# Tuning an antibody against a restriction endonuclease domain-containing protein

Target sequence: MSDPVLIVEILSPSNAAETWANVWAYTTIPSVREIVVLRTVSIGAELLRRRADGSWPRTPEAIEAGNLVLESIGFQAPLAALYRTTRLAGRSGAAGG

Starting antibody Fv: VH: QVQLVQSGAELKKPGSSVKVSCKASGYIVASKFMNWVKQAPGQGLEWIGRIYAEYGDIHYNQDFKDKATLTVDKSTNTAYMELSSLRSEDTAVYYCARQPFPFIADWGQGTLVTVSS VL: DIQMTQSPSTLSASVGDRVTITCKASENIYNLLSWYQQKPGKAPKLLIYGASSLDTGVPSRFSGSGSGTDFTLTISSLQPDDFATYYCGQSHKTPYTFGQGTKVEVK

Predicted starting complex, target first:
């Protein structure tokens, strides 16, 4: 049985609401420190970080430009780099929007 | 700070329609689910449906799928609910409510729709 | 559809009392449960999300517990501002559903 510290989800137009309910279910996994949900209709991420007291916020942090920072695994990169091989990579604007 | 301001009370005749607005400030309305909830006089809360306009995700409670139509105008940052073929049973306070994650969190002040002959 | 059953429907209490309201889901909703407070003529106000997390600005006398199908809202020492109707709501599956409400009124 693995003990993930980070969960990555892809937000799909066909099941967006179910994705968000499932993401909240991941907050019950004791090892999870961060959950990131990547948008598919635009460049952007929704980030949840577990608080020091073990609770989770009710509102994800929206990251639409600049760097994605995933503290749980020591990762930092421009958000646009995650979309480099996608149809969104050629779009103008901040971080691909 | 998130704020949802709904349009004013409506007095309608049976068979007509009404369009209730919900103007959002403090966030982009299309970027999160917007829910609509009915509260008939002296009654509890009944979910009508939700819209996630950025993703084209619109879901209705089966009881309202032929009654309510949900839309978003991105240029005015306003969500709308239209109720058609109004009957006396549609008399209620209608709320818009923002769902930034899996929990309905921020509520508009409500719009009283009264349907009488 | 997931049915949410609150009890009691009405509760008479005095300032200082410990108040307990229960909510039962007809199937497992994990911790996808919220508690709302509503006063006459006002919109519902979120008190607790995720079964047990207090929303910002909610007094610490409010607490929530439970998971799965059985949930509890507790007010440890009732204050005058707490006389209101309380609803639980689930957001596990559409259609989202609410309990029928619990009116907490002056004894």

The target is a restriction endonuclease domain-containing protein from Alphaproteobacteria. The site includes a helical surface (A16, A17, W20, W24), strand residues (L11, R39, E46, L48) and loops carrying V41 and R58.

Antibody residues are always marked heavy or light, and unmarked residues belong to the target. Numbering is sequential along each chain. Each step is compared with the parent sequence, the best design so far. All structures and outcomes here are computed predictions, not experimental measurements.

## Step 1

Q: Is heavy Y55->D expected to be affinity-enhancing or affinity-reducing?

A: Expected to be reducing. This CDR-H2 tyrosine rests against L11, S12, P13 and V41 and hydrogen-bonds to the T40 backbone. The variant cannot be placed reliably, but a short, charged aspartate is probably a poor match for this largely nonpolar patch. The parent sequence stays.

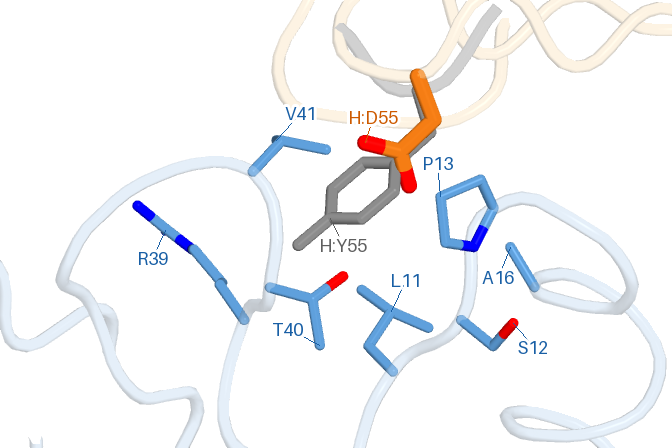
Heavy Y55->D overlaid on the parent's pose near L11, P13 and V41, with the old side chain gray, the new one orange and target residues blue. These views use one predicted model apiece and draw its polar contacts as dashes; the description keeps to bonds found in a majority of the models.

## Step 2

Q: Is the heavy Y52->G variant predicted to bind the target worse?

A: Yes, far worse. The CDR-H2 ring lies against L11 and A16, and without it no dependable binding pose emerges. Glycine likely leaves a gap and loosens the loop, so tyrosine is retained.

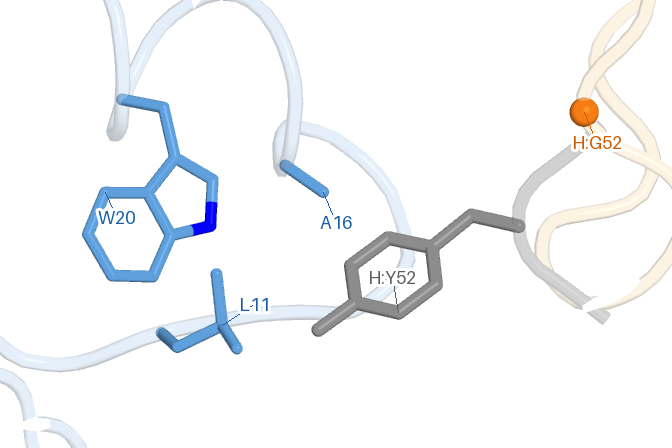
Heavy Y52->G beside L11, A16 and W20.

## Step 3

Q: Is the predicted effect of heavy E54->K/light Y49->L/light D55->N on affinity positive, negative, or null?

A: Strongly negative. In the parent sequence, heavy E54 touches V41 and hydrogen-bonds to S42, light Y49 covers W24, P57 and R58, and light D55 forms a salt bridge with R58. The variant's pose is uncertain. Removing an acid beside R58 may hurt, but the substitutions cannot be judged separately, and none is kept.

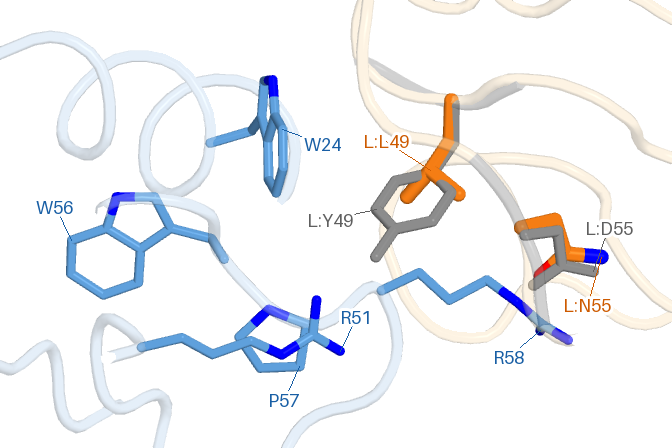
Light Y49->L/light D55->N overlaid on the parent's pose near W24, W56 and R58.

## Step 4

Q: Is heavy K32->Y expected to enhance or reduce affinity?

A: Expected to do neither. This CDR-H1 position trades a salt bridge with E46 for a hydrogen bond to the same glutamate. Either polar partner seems acceptable, and lysine stays.

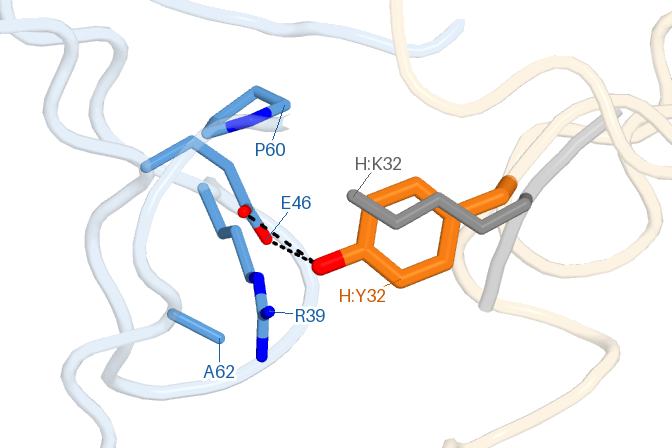
Heavy K32->Y beside R39, E46 and P60.

## Step 5

Q: Is the heavy F101->L/light Y49->V variant predicted to bind worse?

A: No, about equally. Heavy F101 in CDR-H3 nestles among W20, V23, W24, L48 and R58. Leucine keeps most of this, giving up V23 and reaching P60.

In the light framework, valine holds on to W24 but loses P57, R58 and a hydrogen bond to the W56 backbone. Light N31 also loses its hydrogen bond to W24. New contacts from heavy P102 to W20 and A21 may compensate. The parent sequence is unchanged.

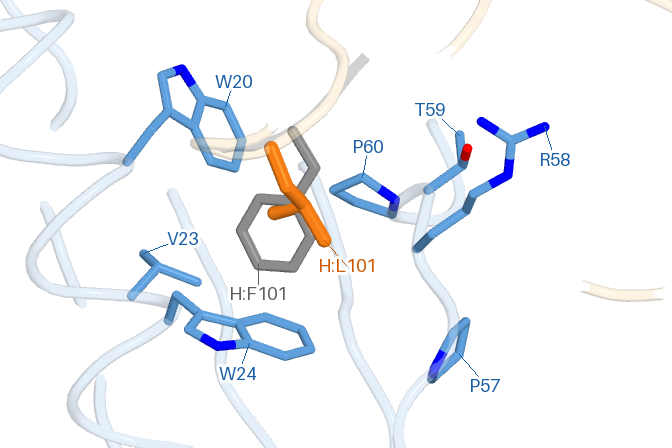
Heavy F101->L among W20, W24, R58 and P60.

## Step 6

Q: Is the computed effect of light Y30->N on affinity positive, negative, or null?

A: Positive. Neither side chain at this CDR-L1 position makes lasting contact with the target, so the contacts do not explain the gain. Light N30 joins the parent sequence.

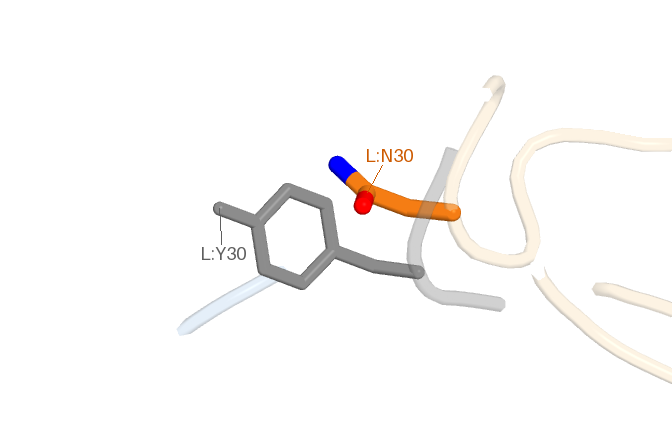
Light Y30->N, with no target residue near enough to draw.

## Step 7

Q: Is heavy F101->G expected to be affinity-enhancing or affinity-reducing?

A: Expected to be reducing. Glycine only grazes W20 and R58, abandoning V23, W24, L48 and P60, while light N31 lets go of W24. Small gains from heavy P102 and light L32 apparently cannot make up for an emptied hydrophobic pocket. Phenylalanine stays.

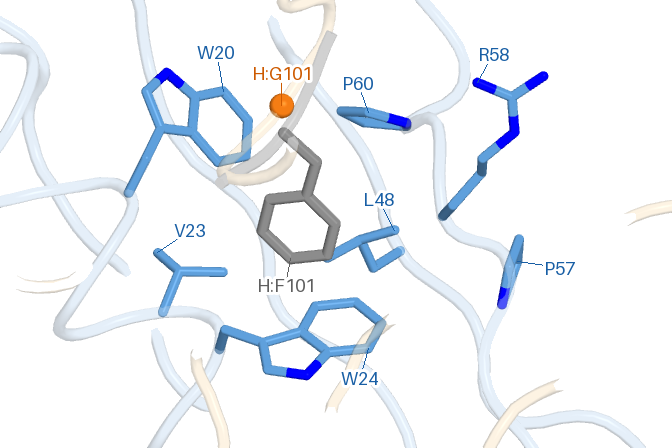
Heavy F101->G among W20, V23, W24 and L48.

## Step 8

Q: Is the light D55->H variant predicted to bind worse?

A: Yes, much worse. Histidine in CDR-L2 still touches R58 and hydrogen-bonds to it, but the salt bridge is gone. Light L46 also slips off R58, and light Y49 off P57. This suggests that the arginine needs a negative charge here, which a mostly neutral histidine cannot supply. Aspartate is retained.

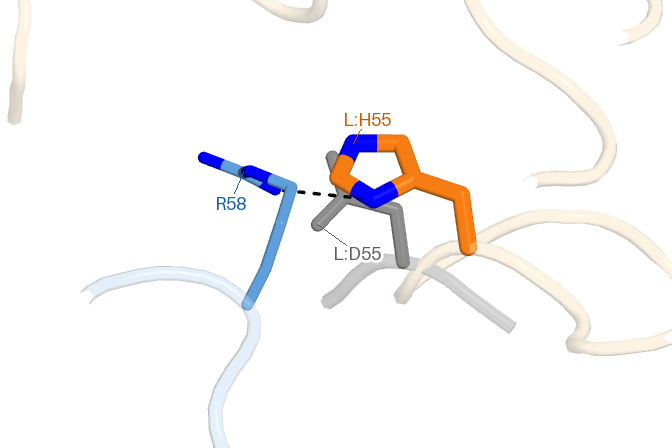
Light D55->H beside R58.

## Step 9

Q: Is the modelled effect of heavy F101->K/heavy A105->W/light G50->V on affinity positive, negative, or null?

A: Strongly negative. No reliable pose is found, so the parent's contacts are the only clues. Lysine would bring a charge into the pocket around W20 and L48, tryptophan could crowd R58 where alanine fits, and valine adds bulk next to W24. Any of these could contribute, and all are dropped.

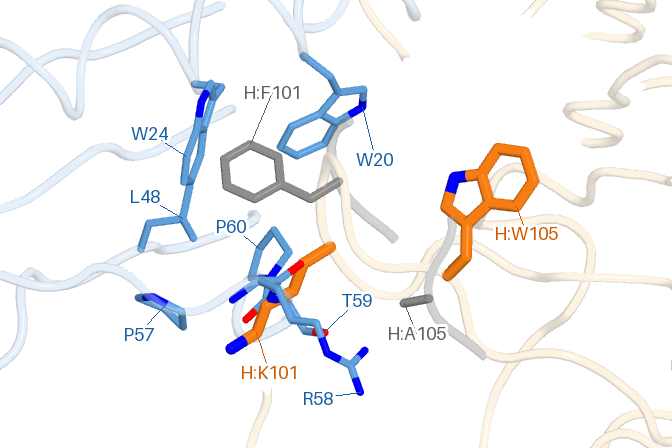
Heavy F101->K/heavy A105->W overlaid on the parent's pose near W20, W24, L48 and R58.

## Step 10

Q: Is heavy A30->T expected to enhance or reduce affinity?

A: Expected to do neither. This CDR-H1 position has no persistent target contact before or after, so the added hydroxyl presumably finds nothing to engage there. Alanine stays.

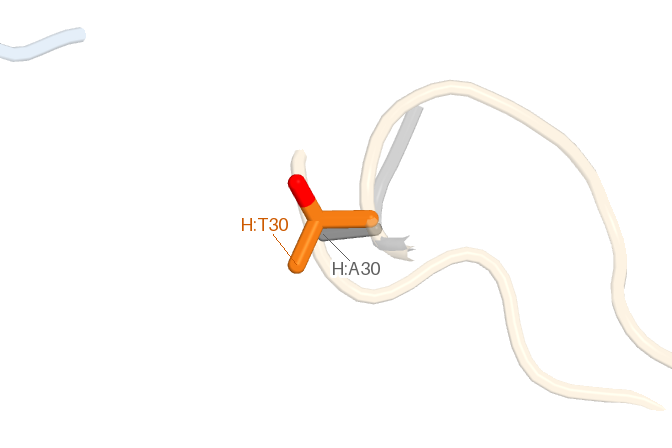
Heavy A30->T, with no target residue near enough to draw.

## Step 11

Q: Is the light N31->F/light G50->V variant predicted to bind worse?

A: Yes, far worse. Light N31 both touches W24 and hydrogen-bonds to it, whereas phenylalanine has no polar group and merely brushes the ring. The new valine does reach W24, but heavy F103 loses it and light Y49 loses P57. Added bulk probably disturbs the fit around the tryptophan. Neither substitution is kept.

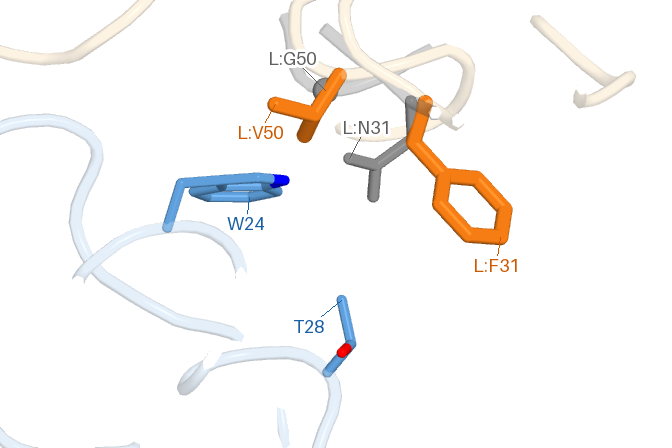
Light N31->F/light G50->V beside W24 and T28.

## Step 12

Q: Is the predicted effect of light N30->Y/light N31->D/light L32->Y on affinity positive, negative, or null?

A: Negative. Light D31 preserves the hydrogen bond to W24, while light Y32 keeps W24 and adds packing and a backbone hydrogen bond at A21. These contacts do not account for the decline. Undoing step 6 may contribute, as may the cost of stripping water from a new charge. The parent sequence stands.

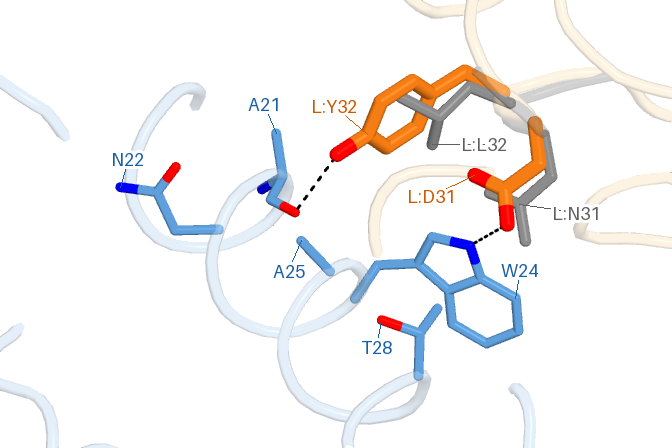
Light N31->D/light L32->Y beside A21, W24 and T28.

## Step 13

Q: Is heavy F101->I expected to be affinity-enhancing or affinity-reducing?

A: Expected to be reducing. Isoleucine keeps W24, R58 and P60 but misses W20, V23 and L48. Heavy P100 also leaves T59, and light N31 leaves W24. Leucine still reaches W20 and L48 in step 5, so branching close to the backbone may be a poor shape for this pocket. Phenylalanine remains.

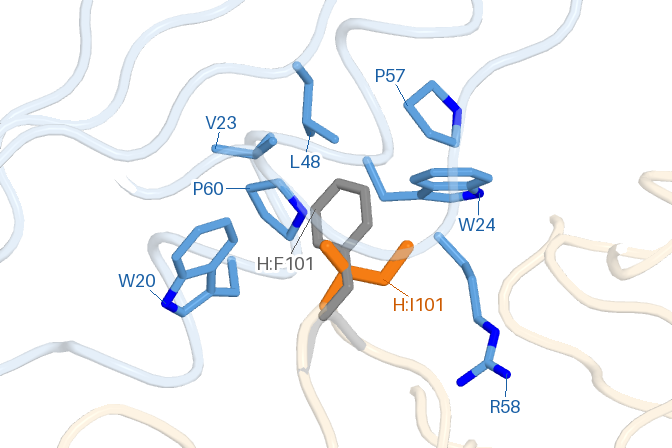
Heavy F101->I among W20, W24, L48 and R58.

## Step 14

Q: Is the heavy S31->H variant predicted to bind worse?

A: No, better. The CDR-H1 serine has no stable partner on the target, whereas histidine lies against R39 and hydrogen-bonds to R39 and E64. A longer, polar side chain seems to suit this charged patch, even though light D55 loses its packing against R58. Heavy H31 is carried forward.

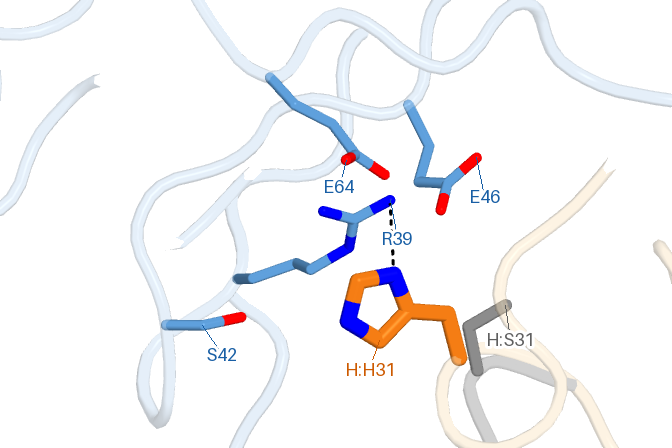
Heavy S31->H beside R39, E46 and E64.

## Step 15

Q: Is the computed effect of heavy Y52->I/heavy D106->S on affinity positive, negative, or null?

A: Strongly negative. In the current parent sequence, heavy Y52 rests on A16 and hydrogen-bonds to W20, but isoleucine only skims A16. In CDR-H3, serine gives up the salt bridge to R58, and elsewhere heavy H31 loses R39. Both substitutions remove plausible anchors, so the blame cannot be divided. Neither is kept.

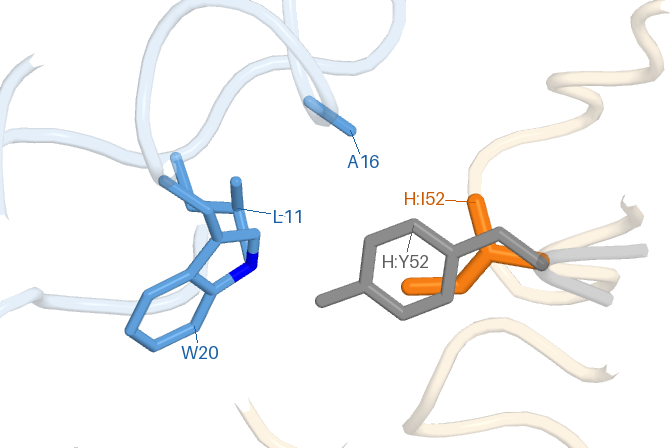
Heavy Y52->I beside L11, A16 and W20.

## Step 16

Q: Is heavy Y55->Q/heavy D106->E/light L32->I expected to enhance or reduce affinity?

A: Expected to enhance it. Heavy E106 preserves the R58 salt bridge, and light I32 stays on W24. Heavy Q55 keeps only L11 of the tyrosine's partners, though it avoids the charge introduced in step 1. Heavy F33 gains A16, and the light N30 backbone hydrogen-bonds to W24 as light N31 disengages.

The contacts point to no single cause, but all three substitutions enter the parent sequence.

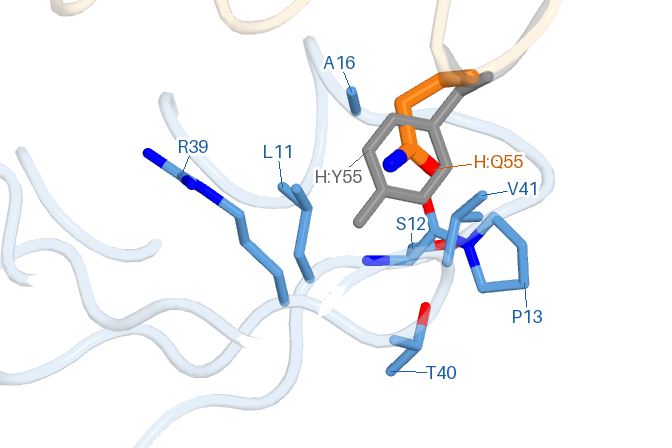
Heavy Y55->Q beside L11, P13 and V41.

## Step 17

Q: Is the light S53->R/light D55->G variant predicted to bind worse?

A: Yes, worse. Unlike serine, the CDR-L2 arginine reaches W24 and hydrogen-bonds to T27. Glycine, however, removes a salt bridge to R58, and heavy F101 and heavy A105 lose that residue too. A new hydrogen bond from light T56 to R58 seems an inadequate replacement for the charge, echoing step 8. The pair is dropped.

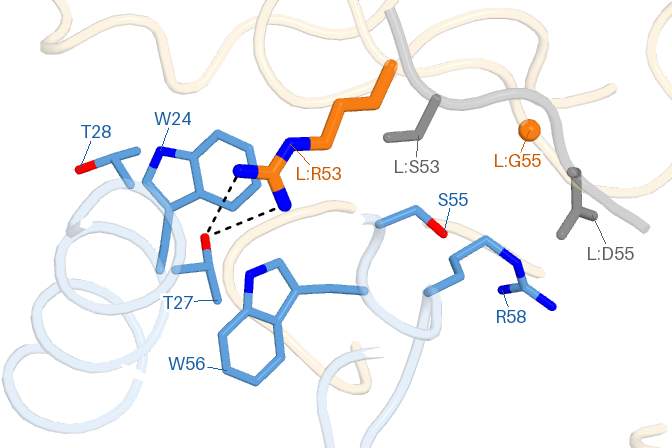
Light S53->R/light D55->G beside W24, T27 and R58.

## Step 18

Q: Is the modelled effect of heavy A53->E/heavy D57->L on affinity positive, negative, or null?

A: Positive. Heavy D57 in CDR-H2 only grazes N15, A16 and A17, while leucine settles onto the two alanines and heavy F33 withdraws from them. Heavy Y52 gains a hydrogen bond to W20, and heavy Q55 reaches A16.

A nonpolar side chain plausibly suits these methyl groups better than an acid. Heavy position 53 makes no lasting contact either way, though an indirect contribution remains possible. Both substitutions are kept.

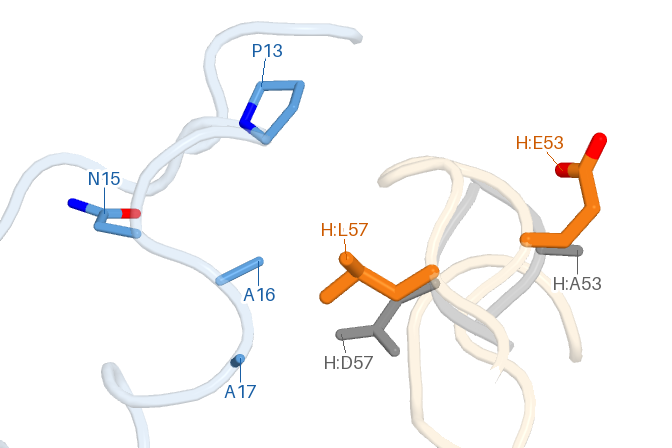
Heavy A53->E/heavy D57->L near P13, N15, A16 and A17.

## The resulting design

The step 18 variant is the best overall and is predicted to bind far better than the start, with a confidently modelled interface. It carries heavy S31->H/A53->E/Y55->Q/D57->L/D106->E and light Y30->N/L32->I.

Final sequence: VH: QVQLVQSGAELKKPGSSVKVSCKASGYIVAHKFMNWVKQAPGQGLEWIGRIYEEQGLIHYNQDFKDKATLTVDKSTNTAYMELSSLRSEDTAVYYCARQPFPFIAEWGQGTLVTVSS VL: DIQMTQSPSTLSASVGDRVTITCKASENINNILSWYQQKPGKAPKLLIYGASSLDTGVPSRFSGSGSGTDFTLTISSLQPDDFATYYCGQSHKTPYTFGQGTKVEVK

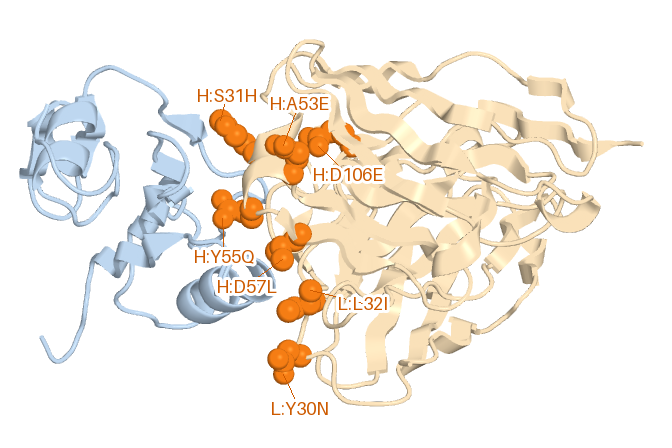
The whole final complex, with the target pale blue, the antibody pale orange and side chains that differ from the start as orange spheres.

## What this target wants

The predictions favor acids around R58: aspartate at light 55, and aspartate or glutamate at heavy 106. Every variant lacking either acid fares worse, even when R58 gains a hydrogen bond.

They also favor a hydrophobic side chain at heavy 101 that reaches W20 and L48. Phenylalanine does this, and leucine is tolerated alongside light Y49->V, but glycine and isoleucine fall short. Nearby, heavy P102, heavy F103, light N31, light I32 and light Y49 surround W24. Extra bulk at light 31, light 50 or heavy 105 looks risky, although it appears only in combinations.

In CDR-H2, the preferred design keeps tyrosine at heavy 52, avoids aspartate at heavy 55 and lays heavy L57 over A16 and A17. At the polar edge, it pairs heavy H31 with R39 and offers E46 a hydrogen-bond donor from heavy 32. The predictions also prefer asparagine to tyrosine at light 30, a reminder that a substitution can matter without an obvious contact.